# Changes to a minibinder for a protein arginine phosphatase

The target is a low molecular weight protein arginine phosphatase from Caldalkalibacillus.

Target sequence: MKHILFVCTGNTCRSPLAESLLRHKAPELFHVQSAGIAAVEGGAAAEHVQRLLAEQGVQLDHQSQNVSPELMEWADLILTMTAAHQAILQDMYPEKKDTIYPLKKYVDPNCEQVNIMDPFGGDYHIYKFTMEEIDALLEQLKAKHMDE

Starting binder, 82 residues: QKLSFKSVKSFEEFLTSLIKIIKYLLKNAKFSKKVRERLEFLLRSAKVQRKNLHNPEFRREFQKSTPFIVKDIVEKIKKELQ

Predicted structure:
Amino acid sequence: MKHILFVCTGNTCRSPLAESLLRHKAPELFHVQSAGIAAVEGGAAAEHVQRLLAEQGVQLDHQSQNVSPELMEWADLILTMTAAHQAILQDMYPEKKDTIYPLKKYVDPNCEQVNIMDPFGGDYHIYKFTMEEIDALLEQLKAKHMDE
Amino acid sequence: QKLSFKSVKSFEEFLTSLIKIIKYLLKNAKFSKKVRERLEFLLRSAKVQRKNLHNPEFRREFQKSTPFIVKDIVEKIKKELQ
Repeated sequence: MKHILFVCTGNTCRSPLAESLLRHKAPELFHVQSAGIAAVEGGAAAEHVQRLLAEQGVQLDHQSQNVSPELMEWADLILTMTAAHQAILQDMYPEKKDTIYPLKKYVDPNCEQVNIMDPFGGDYHIYKFTMEEIDALLEQLKAKHMDE
Repeated sequence: QKLSFKSVKSFEEFLTSLIKIIKYLLKNAKFSKKVRERLEFLLRSAKVQRKNLHNPEFRREFQKSTPFIVKDIVEKIKKELQ
């Protein structure tokens, strides 16, 4: 099974959504974790994230954590929410450079918009929109690795 | 909770000051291995952010993380000084 690490800024919105949704979709293909560039350790996922995942029947078991050498070594593939996150991680972990991609670009190398917009500070509808975008990308990710 | 920056220049000045502070702490204070690694990560992150200030998408993402970065640094310093 492939080890996937999702990275966003705070590890409360985008990356917990991606982690929980992928674990739900394809537990037979992936071991999944998520982390932040600037997380408050031990924090909960945002309330809208908790509500959205509960509505989908998707289990959320989350404590926010920062990217660490241990997580980077554990991961086979690091999928970032934005190119900015990729840039930081590639600078910090140059030996892992070829395993770090924006999620959108990894599943669609020809995409024009590489970044998943941060819903932080938005209402339920903004979070739902972000979840649906991530969910569609994760279906493509699953399909990409189906024969592995 | 959220720091706000009126211009690219003011954010650049903030990042420059942050880089100087973290460098000073790493050089002049003794920290546990875990705290030192986190400060080194934050130092490298701030440099990448400063290098990419012209890109509005990068700037938008980085400015949102700033209050959490400041809080993380303050908490690390307080913990090590007790």

Every structure and every effect on binding here is a computer prediction, not a measurement.

1. E37K with E57Y: keep or toss, binding-wise? Prediction: toss; binding worsens sharply. In the starting binder, E37 on helix 2 has no lasting hold on the target, and E57 on helix 3 only grazes target N115. The changes remove two negative charges and add a positive one and a bulky ring. The candidate cannot be placed reliably, a cost that such sparse contacts do not explain.

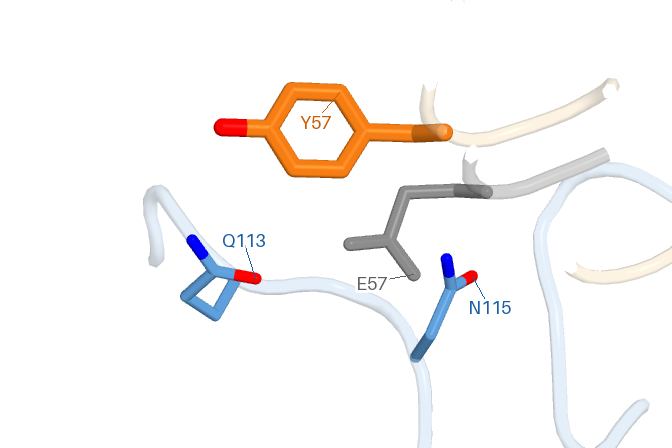
E57Y near target Q113 and N115, with the old side chain gray, the new one orange and the target's residues blue. Here and below, any dashes link polar atoms that lie close in one sampled model; some don't hold up in repeat predictions, and the text doesn't count them.

2. Is the F41M and F62H candidate a stronger binder than the running best? Prediction: no, much weaker. Binder F41 on helix 2 lies against target I37, L89 and M92, while F62 on helix 3 covers target A84 and I88. With flexible methionine and polar histidine in their places, no dependable binding arrangement emerges. This greasy surface probably favors large nonpolar rings, though the two changes cannot be judged separately.

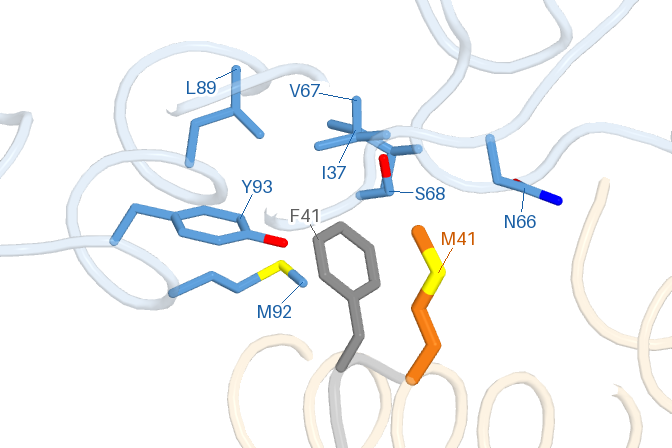
F41M among target I37, V67, L89, M92 and Y93.

3. Is binding gained or reduced with R38Q? Prediction: reduced. Binder R38, on helix 2, hydrogen-bonds to the backbone of target I37 and to target N66, which it also rests against. The glutamine candidate's position on the target is uncertain. Glutamine can donate hydrogen bonds too, but it is shorter and neutral, so these target loops may call for reach, positive charge or both.

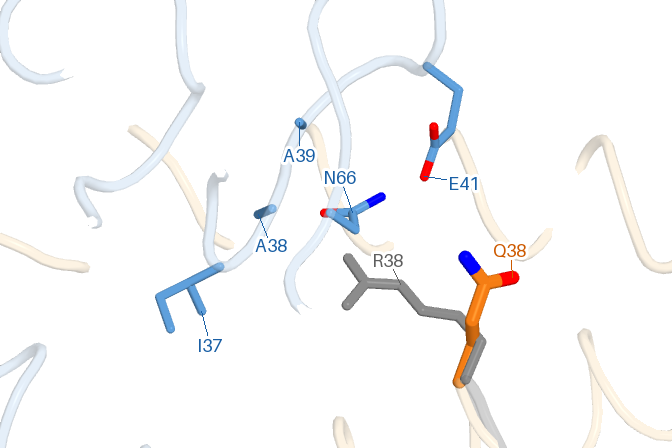
R38Q laid onto the earlier design's pose, near target I37, E41 and N66.

4. R44Y with S65Y: keep or toss? Prediction: toss; binding worsens. Binder R44 on helix 2 forms a salt bridge with target D91, hydrogen-bonds to its backbone and leans on target M92. Binder S65 on helix 3 just brushes target T9. The double tyrosine candidate finds no convincing fit. Losing the charge pair could be responsible, as could crowding a large ring into a serine's space.

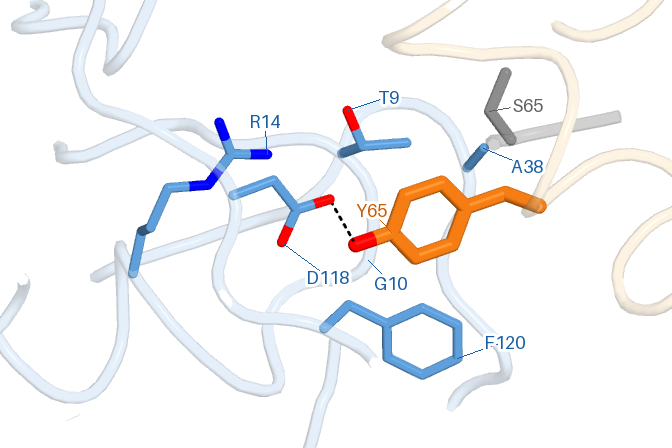
S65Y near target T9, R14, D118 and F120.

5. Is the V48Y and F58I candidate a stronger binder than the running best? Prediction: yes, much stronger. On binder helix 2, V48 touches target A87, I88 and D91, whereas Y48 lies across A84, A87 and I88. On helix 3, F58 covers target A83, A84 and A87, whereas I58 only skims A84. One ring seems to take over this patch of target helix as the other leaves, so the changes may work as a pair. Binder E37, E40 and F41 also gain contact with target P69, M92 and Y93 respectively, although R44 loses its backbone hydrogen bond. Both changes carry forward.

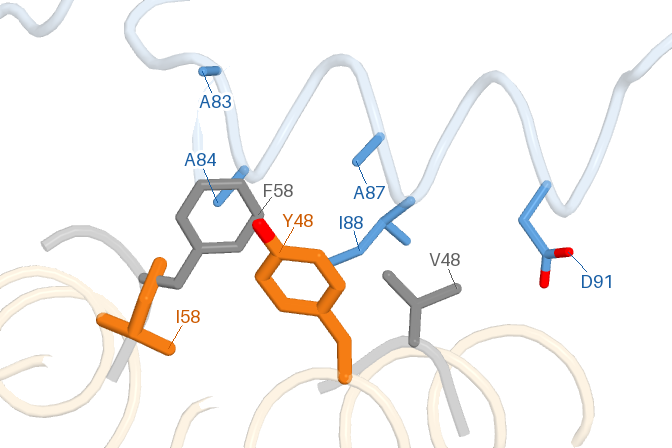
V48Y and F58I beside target A83, A84, A87, I88 and D91.

6. Is binding gained or reduced with R38K and K64H? Prediction: gained. Binder K38 trades arginine's bonds to target I37 and N66 for a hydrogen bond to the backbone of target A39 and a salt bridge with target E41. On helix 3, where K64 had no steady partner, H64 settles against target F120. Binder R60 adds a hydrogen bond to the backbone of target D118, while binder D72 comes near the like-charged target E41. The new charge pair and the ring contact are both plausible contributors, and both changes join the running best.

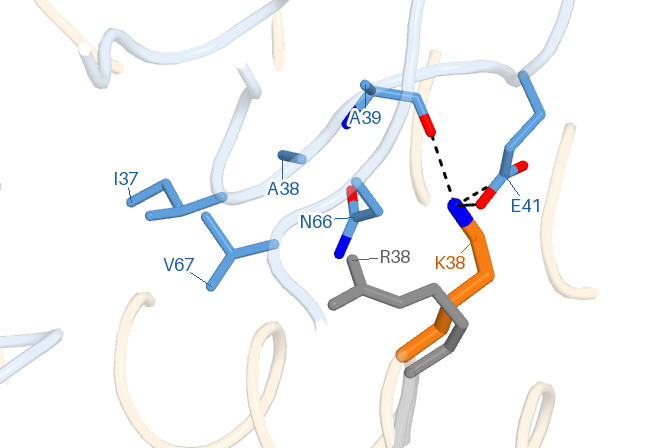
R38K near target I37, A39, E41 and N66.

7. Y48F with F62Q: keep or toss? Prediction: toss; binding worsens greatly. Binder Y48 sits on target A84, A87 and I88, and binder F62 now nestles among target T9, I37, A84, H85 and I88. The candidate has no trustworthy placement. Y48F removes only a hydroxyl, while F62Q puts a polar amide in a largely nonpolar site, making it the likelier culprit, though neither is tested alone.

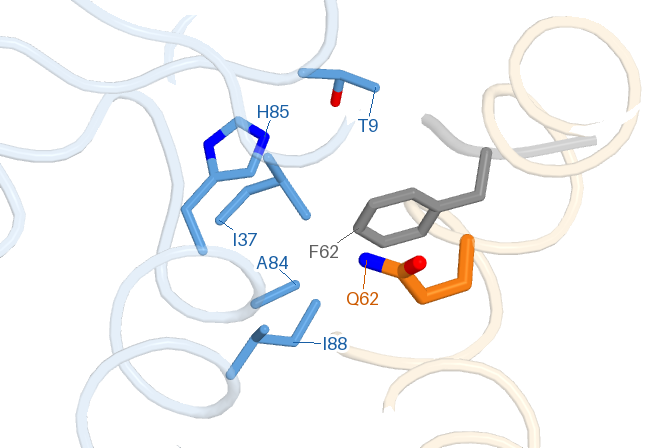
F62Q among target T9, I37, A84, H85 and I88.

8. Is the S45A candidate a stronger binder than the running best? Prediction: no, about equivalent. Serine and alanine at this helix 2 position both make only glancing contact with target I88, so the hydroxyl appears to contribute little. Binder F62 loses its contact with target H85 at no evident cost. The running best retains S45.

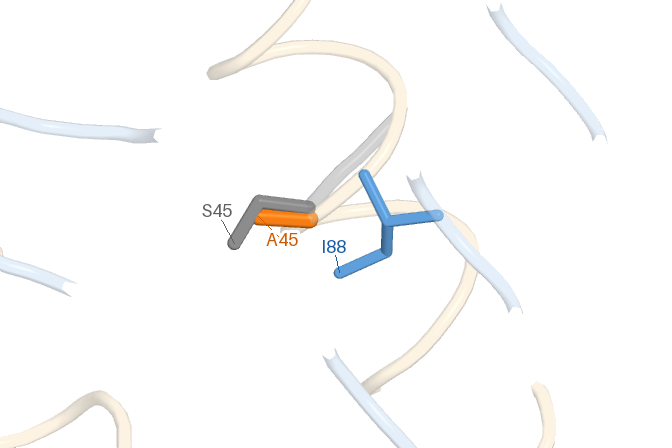
S45A beside target I88.

9. Is binding gained or reduced with E37D and K38M? Prediction: greatly reduced. In the running best, binder E37 rests on target P69, and binder K38 engages target A39 and E41. The new complex is too uncertain to read contacts from. Methionine has roughly lysine's length but cannot supply its salt bridge or backbone hydrogen bond, a likely reason for the loss. The shorter aspartate may contribute too.

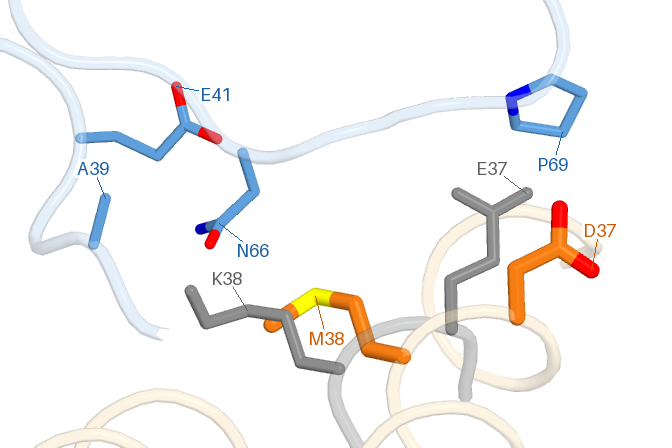
E37D and K38M near target A39, E41, N66 and P69.

10. K38W with H64S: keep or toss? Prediction: toss; binding worsens markedly. Tryptophan puts a bulky, neutral ring where binder K38 bonds to target A39 and E41, and serine is probably too small to reproduce binder H64's contact with target F120. No clear binding mode results. Either loss could matter, and the outcome again fits a preference for positive charge at binder position 38.

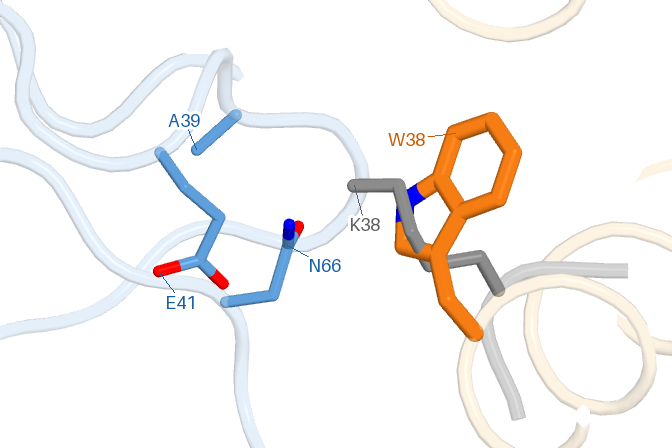
K38W near target A39, E41 and N66.

11. Is the F41L and Y48I candidate a stronger binder than the running best? Prediction: no, far weaker. Binder F41 by now fills a pocket lined by target I37, V67, I88, L89, M92 and Y93, with binder Y48 covering target A84, A87 and I88 nearby. The candidate does not dock convincingly. Both replacements are hydrophobic, which suggests that size and flat shape matter at one or both positions.

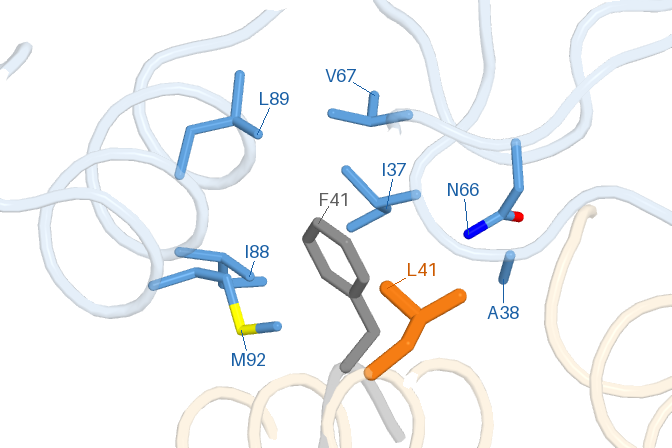
F41L laid onto the earlier design's pose, among target I37, V67, I88, L89 and M92.

12. Is binding gained or reduced with D72E? Prediction: strongly reduced. Binder D72, on helix 3, touches target V40 and lies close to the like-charged target E41. Glutamate keeps the V40 contact, but three others vanish: binder K38's salt bridge with target E41, R60's hydrogen bond to the target D118 backbone and F62's contact with target I37. One extra methylene apparently shifts the fit well beyond its own position.

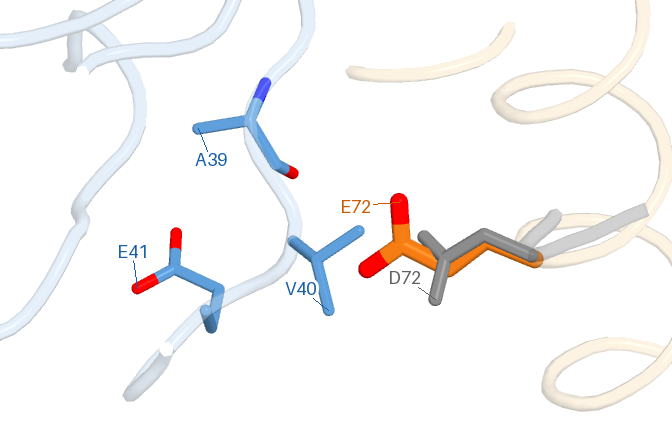
D72E beside target A39, V40 and E41.

13. E40W with D72N: keep or toss? Prediction: toss; binding worsens substantially. On binder helix 2, W40 lies against target M92 just as E40 does, gaining no new partner. Asparagine at binder position 72 removes the like-charge pairing with target E41 but hardly reaches V40. Binder K38 loses both its bonds to the target, and F62 leaves target I37. Aspartate may help position K38, although the tryptophan could also be the cause.

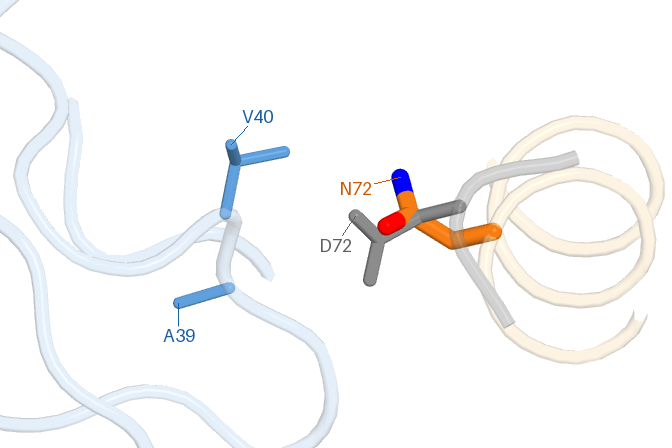
D72N beside target A39 and V40.

14. Is the E61A and K76A candidate a stronger binder than the running best? Prediction: no, much weaker. Both positions are on binder helix 3. E61 hydrogen-bonds to target T9 and H85 and pairs with target R14, despite the negative target D118 nearby. K76 forms a salt bridge with target E41. Alanine can do none of this, and the candidate's placement becomes unreliable. These polar links probably anchor the helix, but their separate contributions are unknown.

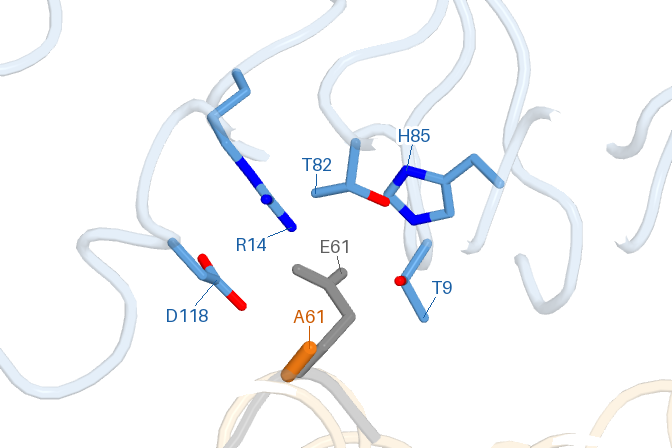
E61A laid onto the earlier design's pose, near target T9, R14, H85 and D118.

15. Is binding gained or reduced with E37T? Prediction: gained. Binder E37 rests on target P69 alone, whereas threonine lightly touches target V67, P69, M92 and Y93. Binder K33 also comes to lie against P69. A compact, uncharged side chain with a methyl group may suit this mostly nonpolar rim better than a charged one. The change carries forward.

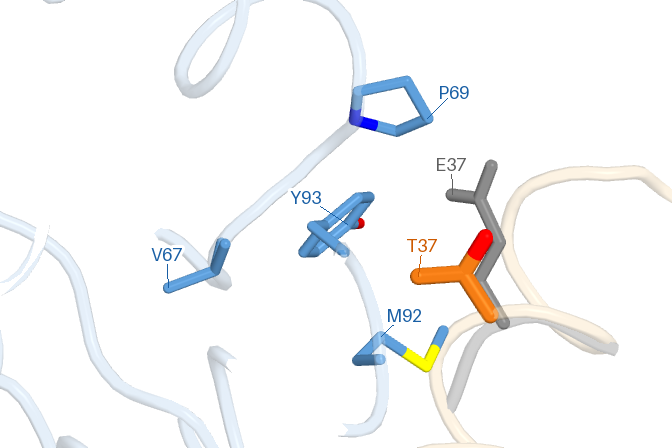
E37T near target V67, P69, M92 and Y93.

16. R44H with D72E: keep or toss? Prediction: toss; binding worsens. Binder H44 stays against target D91 and M92, replacing arginine's salt bridge to D91 with a hydrogen bond. Binder E72 only grazes target V40. Binder K33 leaves target P69, K34 leaves target E41, and K38 loses its salt bridge with E41. That bridge also breaks with D72E alone in candidate 12, which points toward the glutamate.

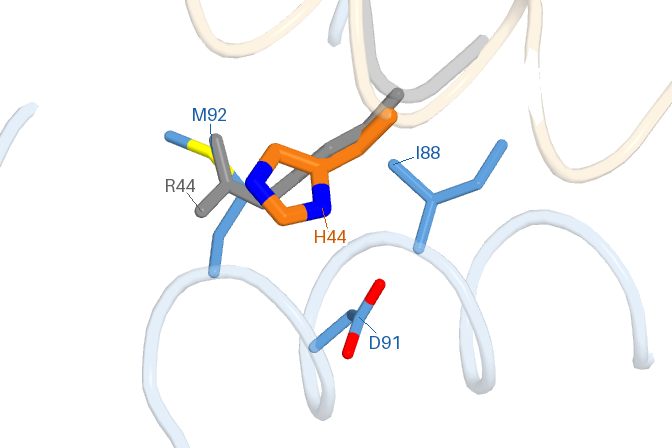
R44H, in the candidate that also has D72E, near target I88, D91 and M92.

17. Is the candidate with R44H alone a stronger binder than the running best? Prediction: no, roughly equivalent. Histidine preserves binder R44's packing against target D91 and M92 without the salt bridge. That charge pair therefore seems dispensable here, and D72E is the likelier source of the previous candidate's loss. The running best retains R44.

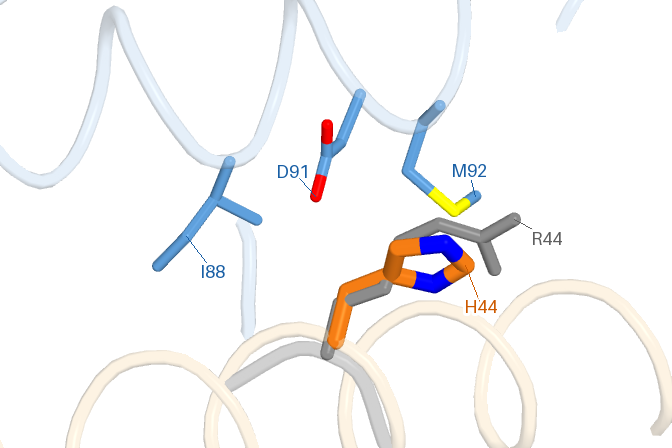
R44H beside target I88, D91 and M92.

The best design overall is candidate 15, carrying E37T, R38K, V48Y, F58I and K64H. Its interface is modelled with confidence, and it is predicted to bind much more strongly than the starting binder.

Final sequence: QKLSFKSVKSFEEFLTSLIKIIKYLLKNAKFSKKVRTKLEFLLRSAKYQRKNLHNPEIRREFQHSTPFIVKDIVEKIKKELQ

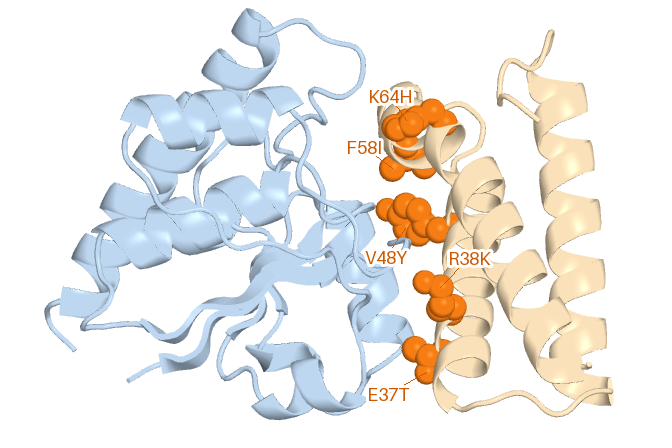
The final complex, with the target pale blue, the binder pale orange and side chains that differ from the start as orange spheres.

The predictions favor an aromatic core on the binder: F41 in the pocket around target I37, L89 and M92, F62 against target A84 and I88, and Y48, paired with the smaller I58, over target A84, A87 and I88. Around that core they favor lysines at binder positions 38 and 76 for target E41, glutamate at 61 for target T9, R14 and H85, and histidine at 64 against target F120. Much of this evidence comes from paired changes, so individual roles remain inferences.

Single changes favor threonine over glutamate at binder position 37 and aspartate over glutamate at 72, while position 44 tolerates histidine and 45 tolerates alanine. The predictions argue against shrinking the core rings or making them polar, neutralizing position 38, stripping the charges from 61 and 76 together, and replacing D72 merely because it sits near a like charge.